Engineer: The target is a hemerythrin-like domain-containing protein from Burkholderiales.

Target sequence: MSASLFDLLHESHEIQRQLCRRLTAARASTAQREQVFLQLKVELEAHAAAEERFLYVPLLMTDPGLSSSRHALSEHHQIEELCEELSVSDKQGEAWLDTAKRLGEKVRHHLKEEERKFFKVAGRILDVDKKDMLGRRYQKDLVRMRKKYAADYQRVDVSSAGEVVAAPR

Starting binder: QESKRVKKVMDILAALVKRRAKRFGGGDFDEALDMLKDMIELVAKISPAPDAEEIMISARKELEESKEEAKKKR

Structure prediction before any mutation:
Amino acid sequence: MSASLFDLLHESHEIQRQLCRRLTAARASTAQREQVFLQLKVELEAHAAAEERFLYVPLLMTDPGLSSSRHALSEHHQIEELCEELSVSDKQGEAWLDTAKRLGEKVRHHLKEEERKFFKVAGRILDVDKKDMLGRRYQKDLVRMRKKYAADYQRVDVSSAGEVVAAPR
Amino acid sequence: QESKRVKKVMDILAALVKRRAKRFGGGDFDEALDMLKDMIELVAKISPAPDAEEIMISARKELEESKEEAKKKR
Repeated sequence: MSASLFDLLHESHEIQRQLCRRLTAARASTAQREQVFLQLKVELEAHAAAEERFLYVPLLMTDPGLSSSRHALSEHHQIEELCEELSVSDKQGEAWLDTAKRLGEKVRHHLKEEERKFFKVAGRILDVDKKDMLGRRYQKDLVRMRKKYAADYQRVDVSSAGEVVAAPR
Repeated sequence: QESKRVKKVMDILAALVKRRAKRFGGGDFDEALDMLKDMIELVAKISPAPDAEEIMISARKELEESKEEAKKKR
């Protein structure tokens, strides 16, 4: 059995969970937190963009998918706002770490909701052929968007930090 | 009833497209438009959406307006 759309989405979810744990690790240095945050931000944004394009907006036009899609899109926006707050905040401050913990909690809640509720709704709507097609398009777009956002964030980081951080894979 | 649903979907999509276009200082309008083209195509394949073209036109119009406003602020 080939990897389904939901298996591919779950792979990104596991990367996000790992990065969230590393973001708030008690022994992480400021430099380590910056590197992990860059990787997490890239993965969050690339995943959200590809997921919206190849799952949630298509489902938005269906009666049974509208509510789940609306909620998922709203939560993507809230996560984006937390990422923006962290991007402009003083990384040495206790407030930065508090916001990073809120981001991690929000991401974990969102991923659970998707896996337990929204993906099940989508699975009842999408047949095998559509899951295969959407899965291939999601995967291709995820790779493209990771590269795009890593390049964009590296330009911002170089401007503010004076060092180039390698793009995540 | 169906008109209200279509308007709700159009509003949600327009807000999403505007948010995506504003990312990284607001300048990724071509990517947002390309996303709309993919979304309309996929909606047609997954669910009958006879007004998908209307949604695309409306969202494009709002995106172009946002692009023009961004140019004026430079």

Analyst: The structures and binding effects here all come from computation, not measurement.

Engineer: What's the verdict on a binder with threonine in place of Leu42, phenylalanine in place of Val43 and glutamate in place of Lys45?

Analyst: Favourable: predicted binding improves. Lys45 sits near the target's like-charged Arg137, whereas glutamate forms a salt bridge with it. Phe43 extends valine's contact with target Met61 to Pro58 and Thr62, while Thr42 keeps only Pro58 from leucine's hydrophobic patch. The charge reversal plausibly helps, though it isn't isolated. All three mutations carry forward.

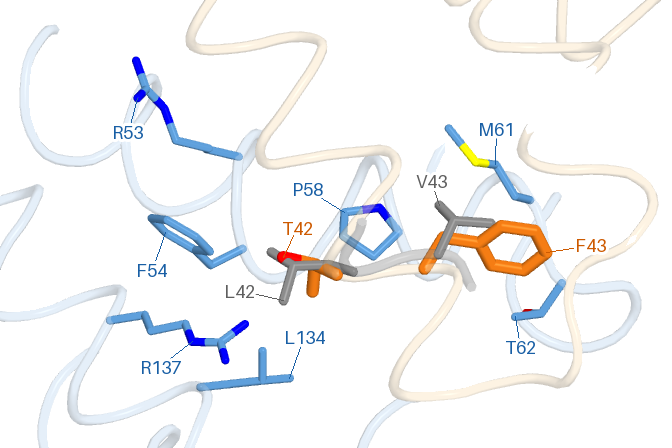
Thr42 and Phe43 near target Pro58, Met61 and Thr62, with old side chains gray, new ones orange and target residues blue. Each close-up shows one of several predicted models, with close polar atoms joined by dashes; only those that persist from model to model count as bonds in the text.

Engineer: Is a variant with aspartate in place of Met35 and asparagine in place of Ser47 worth synthesizing for tighter binding?

Analyst: Probably not; predicted binding looks about the same. Asp35 pairs with the target's Arg144 but also approaches its like-charged Asp141. Asn47 adds a hydrogen bond to the target backbone at Pro58, while binder Glu31 loses its bridge to Arg53. These changes may cancel, and neither mutation is kept.

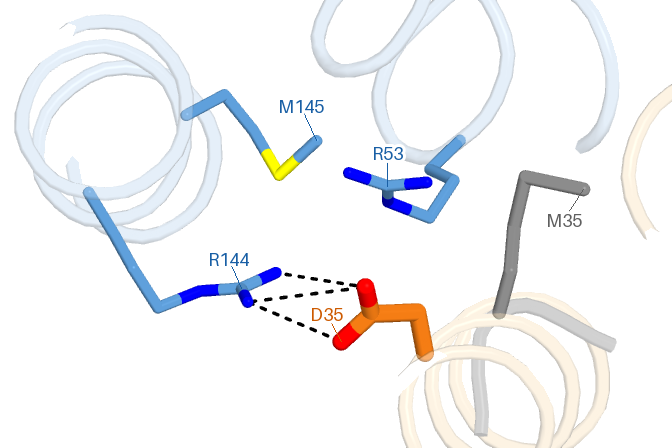
Aspartate in place of Met35, with target Arg53, Arg144 and Met145.

Engineer: Suppose we had tryptophan in place of Asp34 and alanine in place of Phe43. Would the binder become poorer?

Analyst: No, it's predicted to be better, and both are kept. Asp34 only grazes the target's Arg53, and tryptophan finds no lasting contact. Ala43 retains just Met61, but binder Leu13 gains target Val57 and Leu60, and Thr42 gains Phe54. Removing the ring may let the helices settle closer.

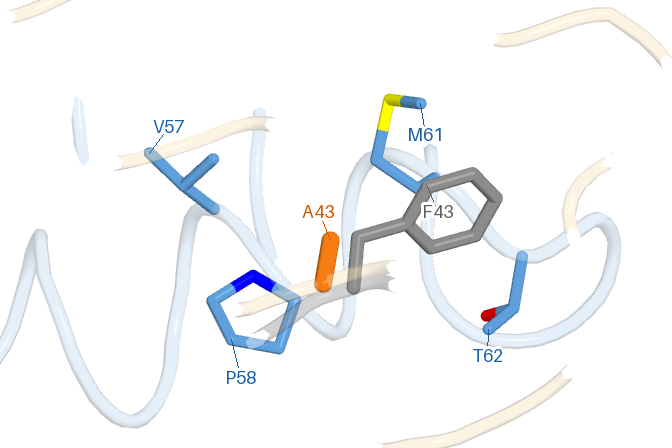
Alanine in place of Phe43, with target Val57, Pro58, Met61 and Thr62.

Engineer: With valine in place of both Phe24 and Ile46, would it lose grip?

Analyst: No, its modelled grip tightens, making this the best design so far. The loop trades phenylalanine's packing against target Lys148 and Tyr149 for a backbone hydrogen bond to Lys148. Val46 still touches Pro58 and Leu134 but gives up Lys130 and Met133. These contacts don't clearly explain the gain.

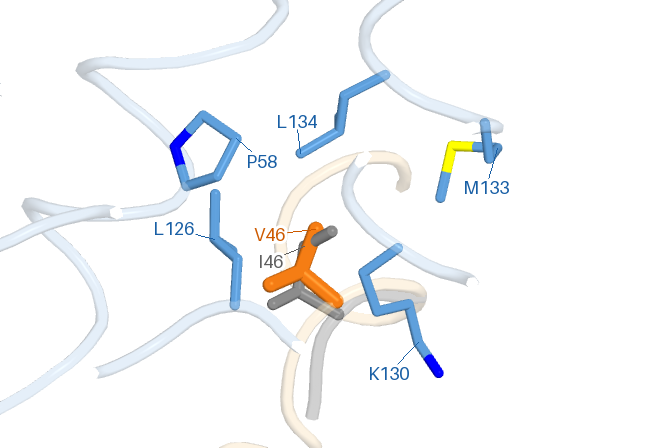
Valine in place of Ile46, with target Pro58, Lys130, Met133 and Leu134.

Engineer: What's the verdict on lysine in place of Leu16 and aspartate in place of the binder's Glu45?

Analyst: Unfavourable, with much weaker predicted binding, so both are dropped. Asp45 preserves the bridge to target Arg137. Lys16 bridges to Glu52 but abandons leucine's packing against Glu52 and Leu73, and binder Arg20 loses its own bridge to Glu52. A charge may be a poor substitute for that nonpolar contact.

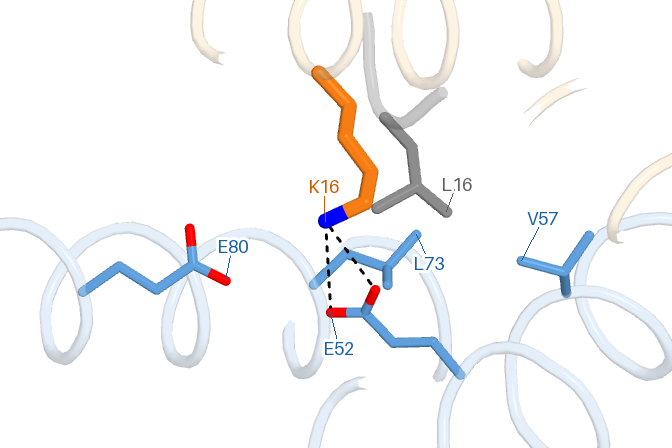
Lysine in place of Leu16, with target Glu52, Val57 and Leu73.

Engineer: Is proline in place of Gly25 worth synthesizing?

Analyst: Yes, likely worth it: predicted binding improves, and this single mutation joins the best design so far. Glycine has no stable contact, whereas proline rests against the target's Lys148 and Tyr149. Binder Gly26 gains a backbone hydrogen bond to Asp152, and Arg20 a hydrogen bond to Tyr149. Proline restricts the backbone, so it may also hold the loop in a useful shape.

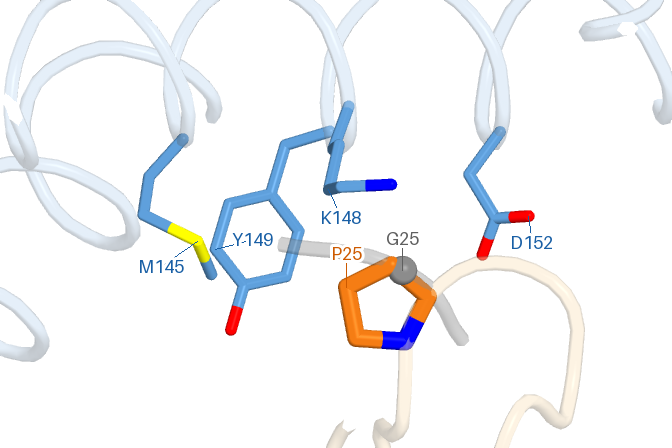
Proline in place of Gly25 near target Lys148, Tyr149 and Asp152, with the old binder overlaid on the new pose.

Engineer: Suppose we had glutamate in place of Lys8, isoleucine in place of Leu16 and lysine in place of Arg23. Would it be a poorer binder?

Analyst: Yes, a far poorer one by prediction, so none is kept. Glu8 turns repulsion from the target's Arg70 into a salt bridge but loses Leu66. Ile16 touches Leu73 but no longer Glu52. Lys23 preserves arginine's bridges to target Glu45, Glu80 and Glu84. The charges look well matched, so lost packing may matter more.

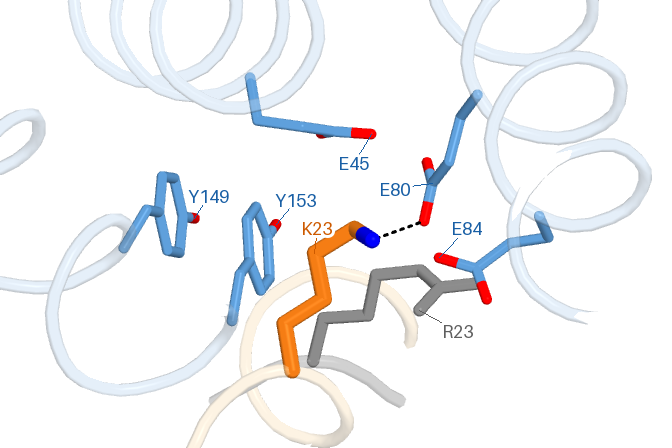
Lysine in place of Arg23, with target Glu45, Glu80 and Glu84.

Engineer: With glutamine in place of Ile12 and isoleucine in place of Leu16, would it lose grip?

Analyst: Yes, its modelled grip loosens sharply, and both are discarded. Gln12 still lies against target Leu60 and Arg70, but brings a polar amide to a nonpolar contact. Ile16 again loses Glu52, perhaps because branching near the backbone changes its fit. Either could be responsible.

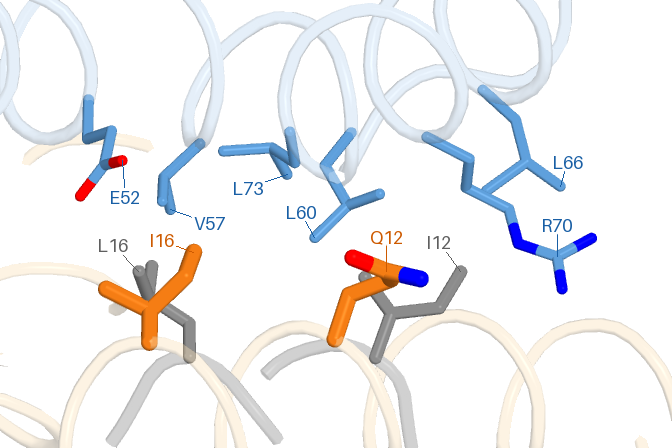
Gln12 and Ile16 replacing isoleucine and leucine, with target Glu52, Leu60, Arg70 and Leu73.

Engineer: What's the verdict on aspartate in place of Arg23 and tyrosine in place of Asp28?

Analyst: Strongly unfavourable for predicted binding, so neither stays. Arg23 bridges to the target's Glu45, Glu80 and Glu84, whereas aspartate, short and negative like those residues' own charge, holds none of them. Position 28 makes no sustained contact before or after, so the charge reversal is the likelier cause.

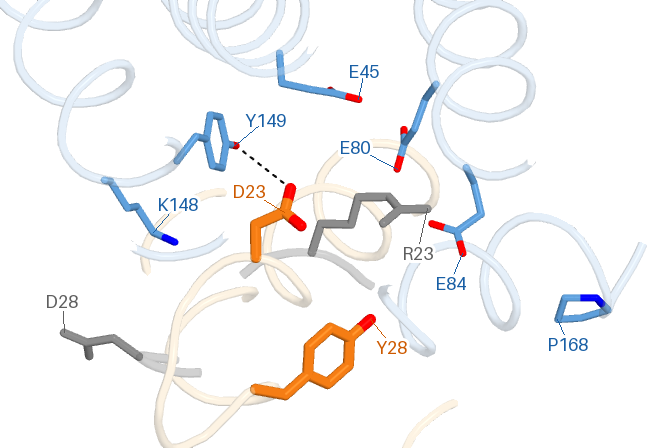
Asp23 and Tyr28 replacing arginine and aspartate, with target Glu45, Glu80, Glu84 and Lys148.

Engineer: Is methionine in place of Leu13, with aspartate in place of Arg20, worth synthesizing?

Analyst: No, it's predicted to bind far worse, and we keep neither. Met13 touches target Val57 as leucine does. Asp20, however, forfeits arginine's bridges to target Glu45 and Glu52, its packing against Ala49 and its hydrogen bond to Tyr149. That looks like the main cost.

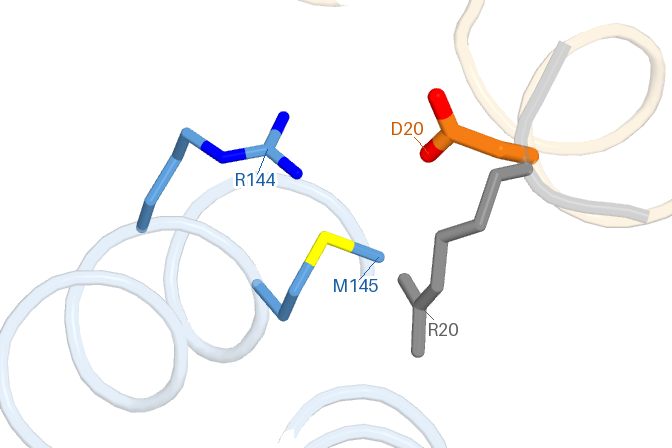
Aspartate in place of Arg20, with target Arg144 and Met145 and the old binder overlaid on the new pose.

Engineer: Suppose we had methionine in place of Leu16 and leucine in place of Ala43. Would the binder become poorer?

Analyst: Yes, much poorer in the prediction, so both are set aside. Met16 keeps target Glu52 and Leu73 and adds Val57. Leu43 keeps Val57 and Met61 but loses Pro58, which alanine now touches. Binder Arg20 and Gly26 lose their hydrogen bonds to Tyr149 and Asp152. The new side chains may shift the pose, though their own contacts explain little.

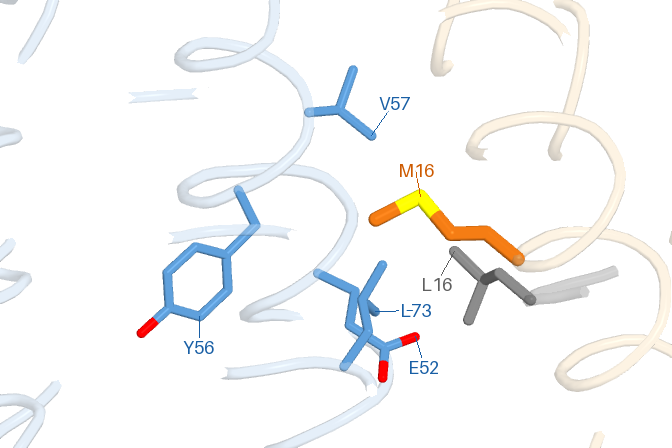
Methionine in place of Leu16, with target Glu52, Val57 and Leu73.

Engineer: With glutamate in place of Lys8 and aspartate in place of Met35, would it lose grip?

Analyst: Yes, its predicted grip loosens greatly, and neither is retained. Glu8 bridges to target Arg70, and Asp35 to Arg53 and Arg144, but packing against Leu66 and Met145 disappears. New salt bridges may not repay that loss. Asp35 appeared earlier in a neutral variant, so its cost may depend on the surrounding design.

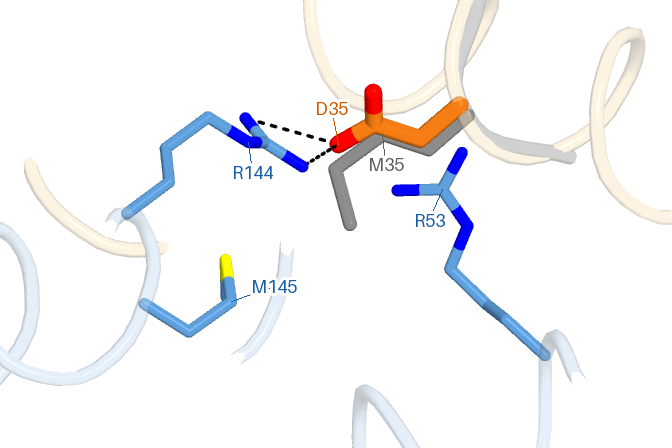
Aspartate in place of Met35, with target Arg53, Arg144 and Met145.

Engineer: What's the verdict on lysine in place of Arg23 and aspartate in place of Met35?

Analyst: Unfavourable, with far weaker computed binding; both are dropped. Lys23 holds target Glu45 and Glu80 and touches Tyr149, but loses Glu84. Asp35 bridges to Arg53 and again gives up Met145. Arginine's broad charged tip may span the acidic cluster better, but I can't separate the mutations' effects.

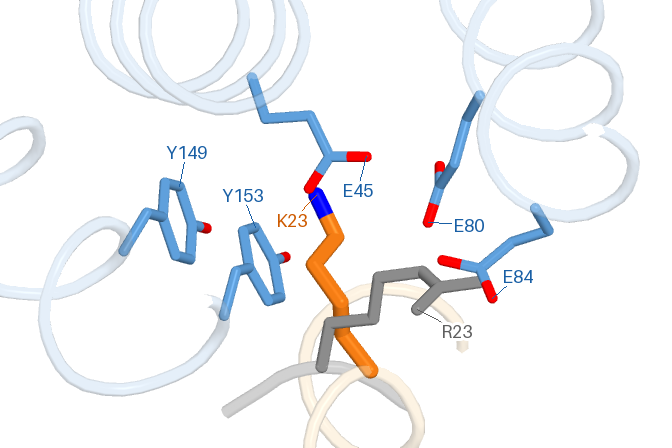
Lysine in place of Arg23, with target Glu45, Glu80, Glu84 and Tyr149.

Engineer: Is aspartate in place of Arg20, on its own, worth synthesizing?

Analyst: No, predicted binding is far worse, so arginine stays. Aspartate finds a salt bridge with the target's Arg53 but loses target Glu45, Ala49, Glu52 and Tyr149. Binder Arg19 also leaves His76 and His77. This mutation alone is enough for a large loss, probably because it puts negative charge into an acidic patch.

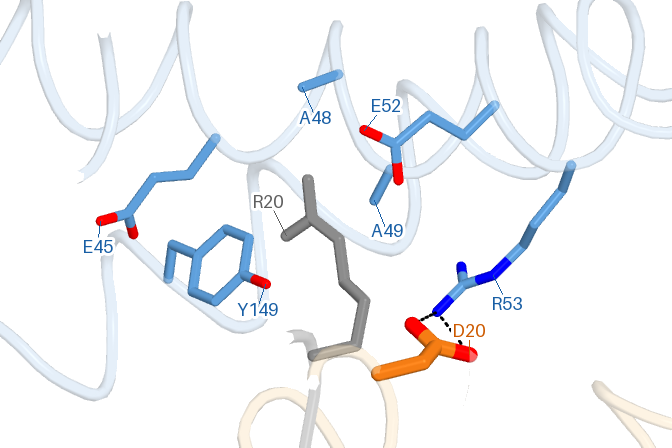
Aspartate in place of Arg20, with target Glu45, Glu52, Arg53 and Tyr149.

Engineer: Suppose we had lysine in place of Met35 and glutamate in place of Ala43. Would it be a poorer binder?

Analyst: Yes, it's predicted to be far poorer, and neither is kept. The pose is too uncertain to assign new contacts. Met35 normally lies against target Arg53 and Met145, where lysine could meet repulsion. Ala43 faces the nonpolar Val57, Pro58 and Met61, where burying a charge would probably be costly.

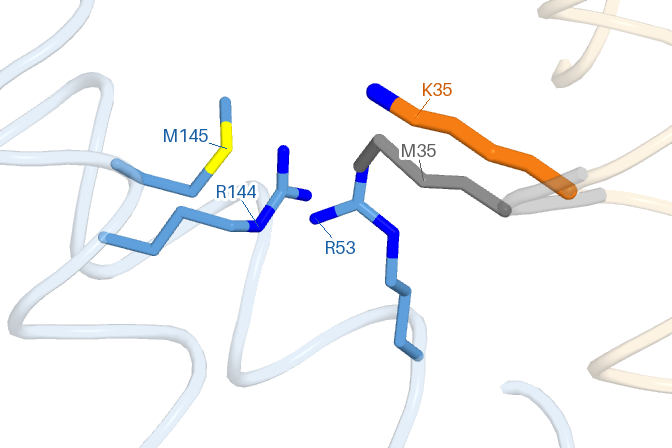
Lysine in place of Met35, with target Arg53, Arg144 and Met145.

Engineer: With histidine in place of Gly26 and leucine in place of Ala43, would it lose grip?

Analyst: Yes, its modelled grip is much looser, so both are left out. His26 lacks glycine's backbone hydrogen bond to target Asp152, and neighbouring Pro25 comes away from Lys148 and Tyr149. Leu43 keeps alanine's partners. The loop may need glycine's backbone freedom, though leucine could contribute too.

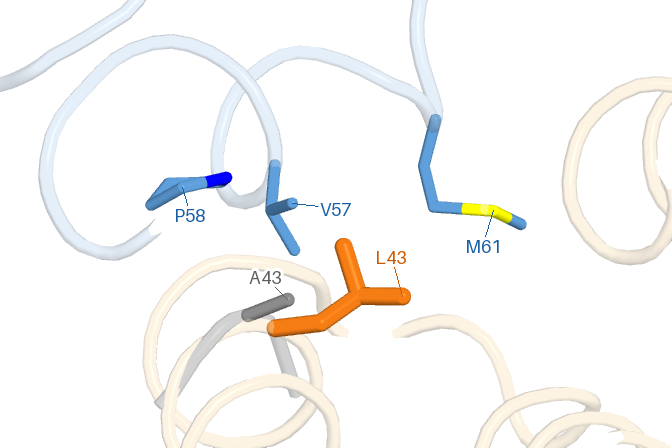
Leucine in place of Ala43, with target Val57, Pro58 and Met61.

Engineer: Which design comes out best overall?

Analyst: The variant that introduced Pro25, which also carries Val24, Trp34, Thr42, Ala43, Glu45 and Val46. It's predicted to bind far better than the starting binder.

Final sequence: QESKRVKKVMDILAALVKRRAKRVPGGDFDEALWMLKDMIETAAEVSPAPDAEEIMISARKELEESKEEAKKKR

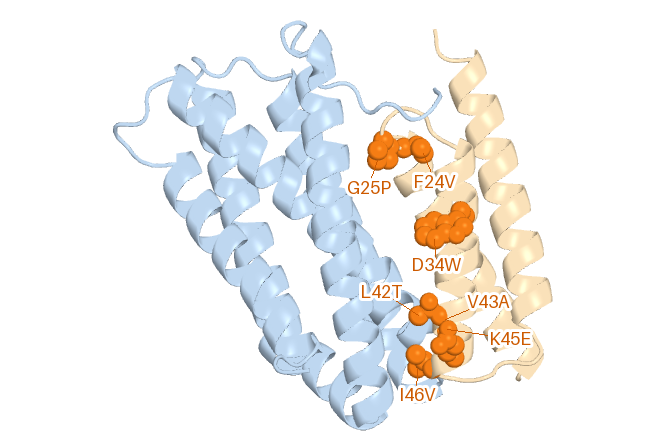
The whole final complex, with the target pale blue, the binder pale orange and side chains that differ from the start as orange spheres.

Engineer: What does this target want from a binder?

Analyst: The predictions favour arginines at binder positions 19, 20 and 23, facing the target's acidic Glu45, Glu52, Glu80 and Glu84, with the clearest evidence at 20. Opposite the target's basic residues they favour acids: binder Glu31 by Arg144 and Lys148, Asp38 by Arg53, and Glu45 by Arg137.

Between these charges, they favour nonpolar packing from binder Ile12, Leu13, Leu16, Met35, Ala43 and Val46. Every variant replacing Leu16 fares much worse, though none changes it alone. At 43, alanine does well and both leucine variants do badly, but phenylalanine appears in an improvement, so size alone isn't the rule. In the loop, Pro25 and Gly26 engage the target's Lys148, Tyr149 and Asp152.

The predictions argue against acids at 20 or 23, charges at 16 or 43, and giving up established packing merely to add a salt bridge.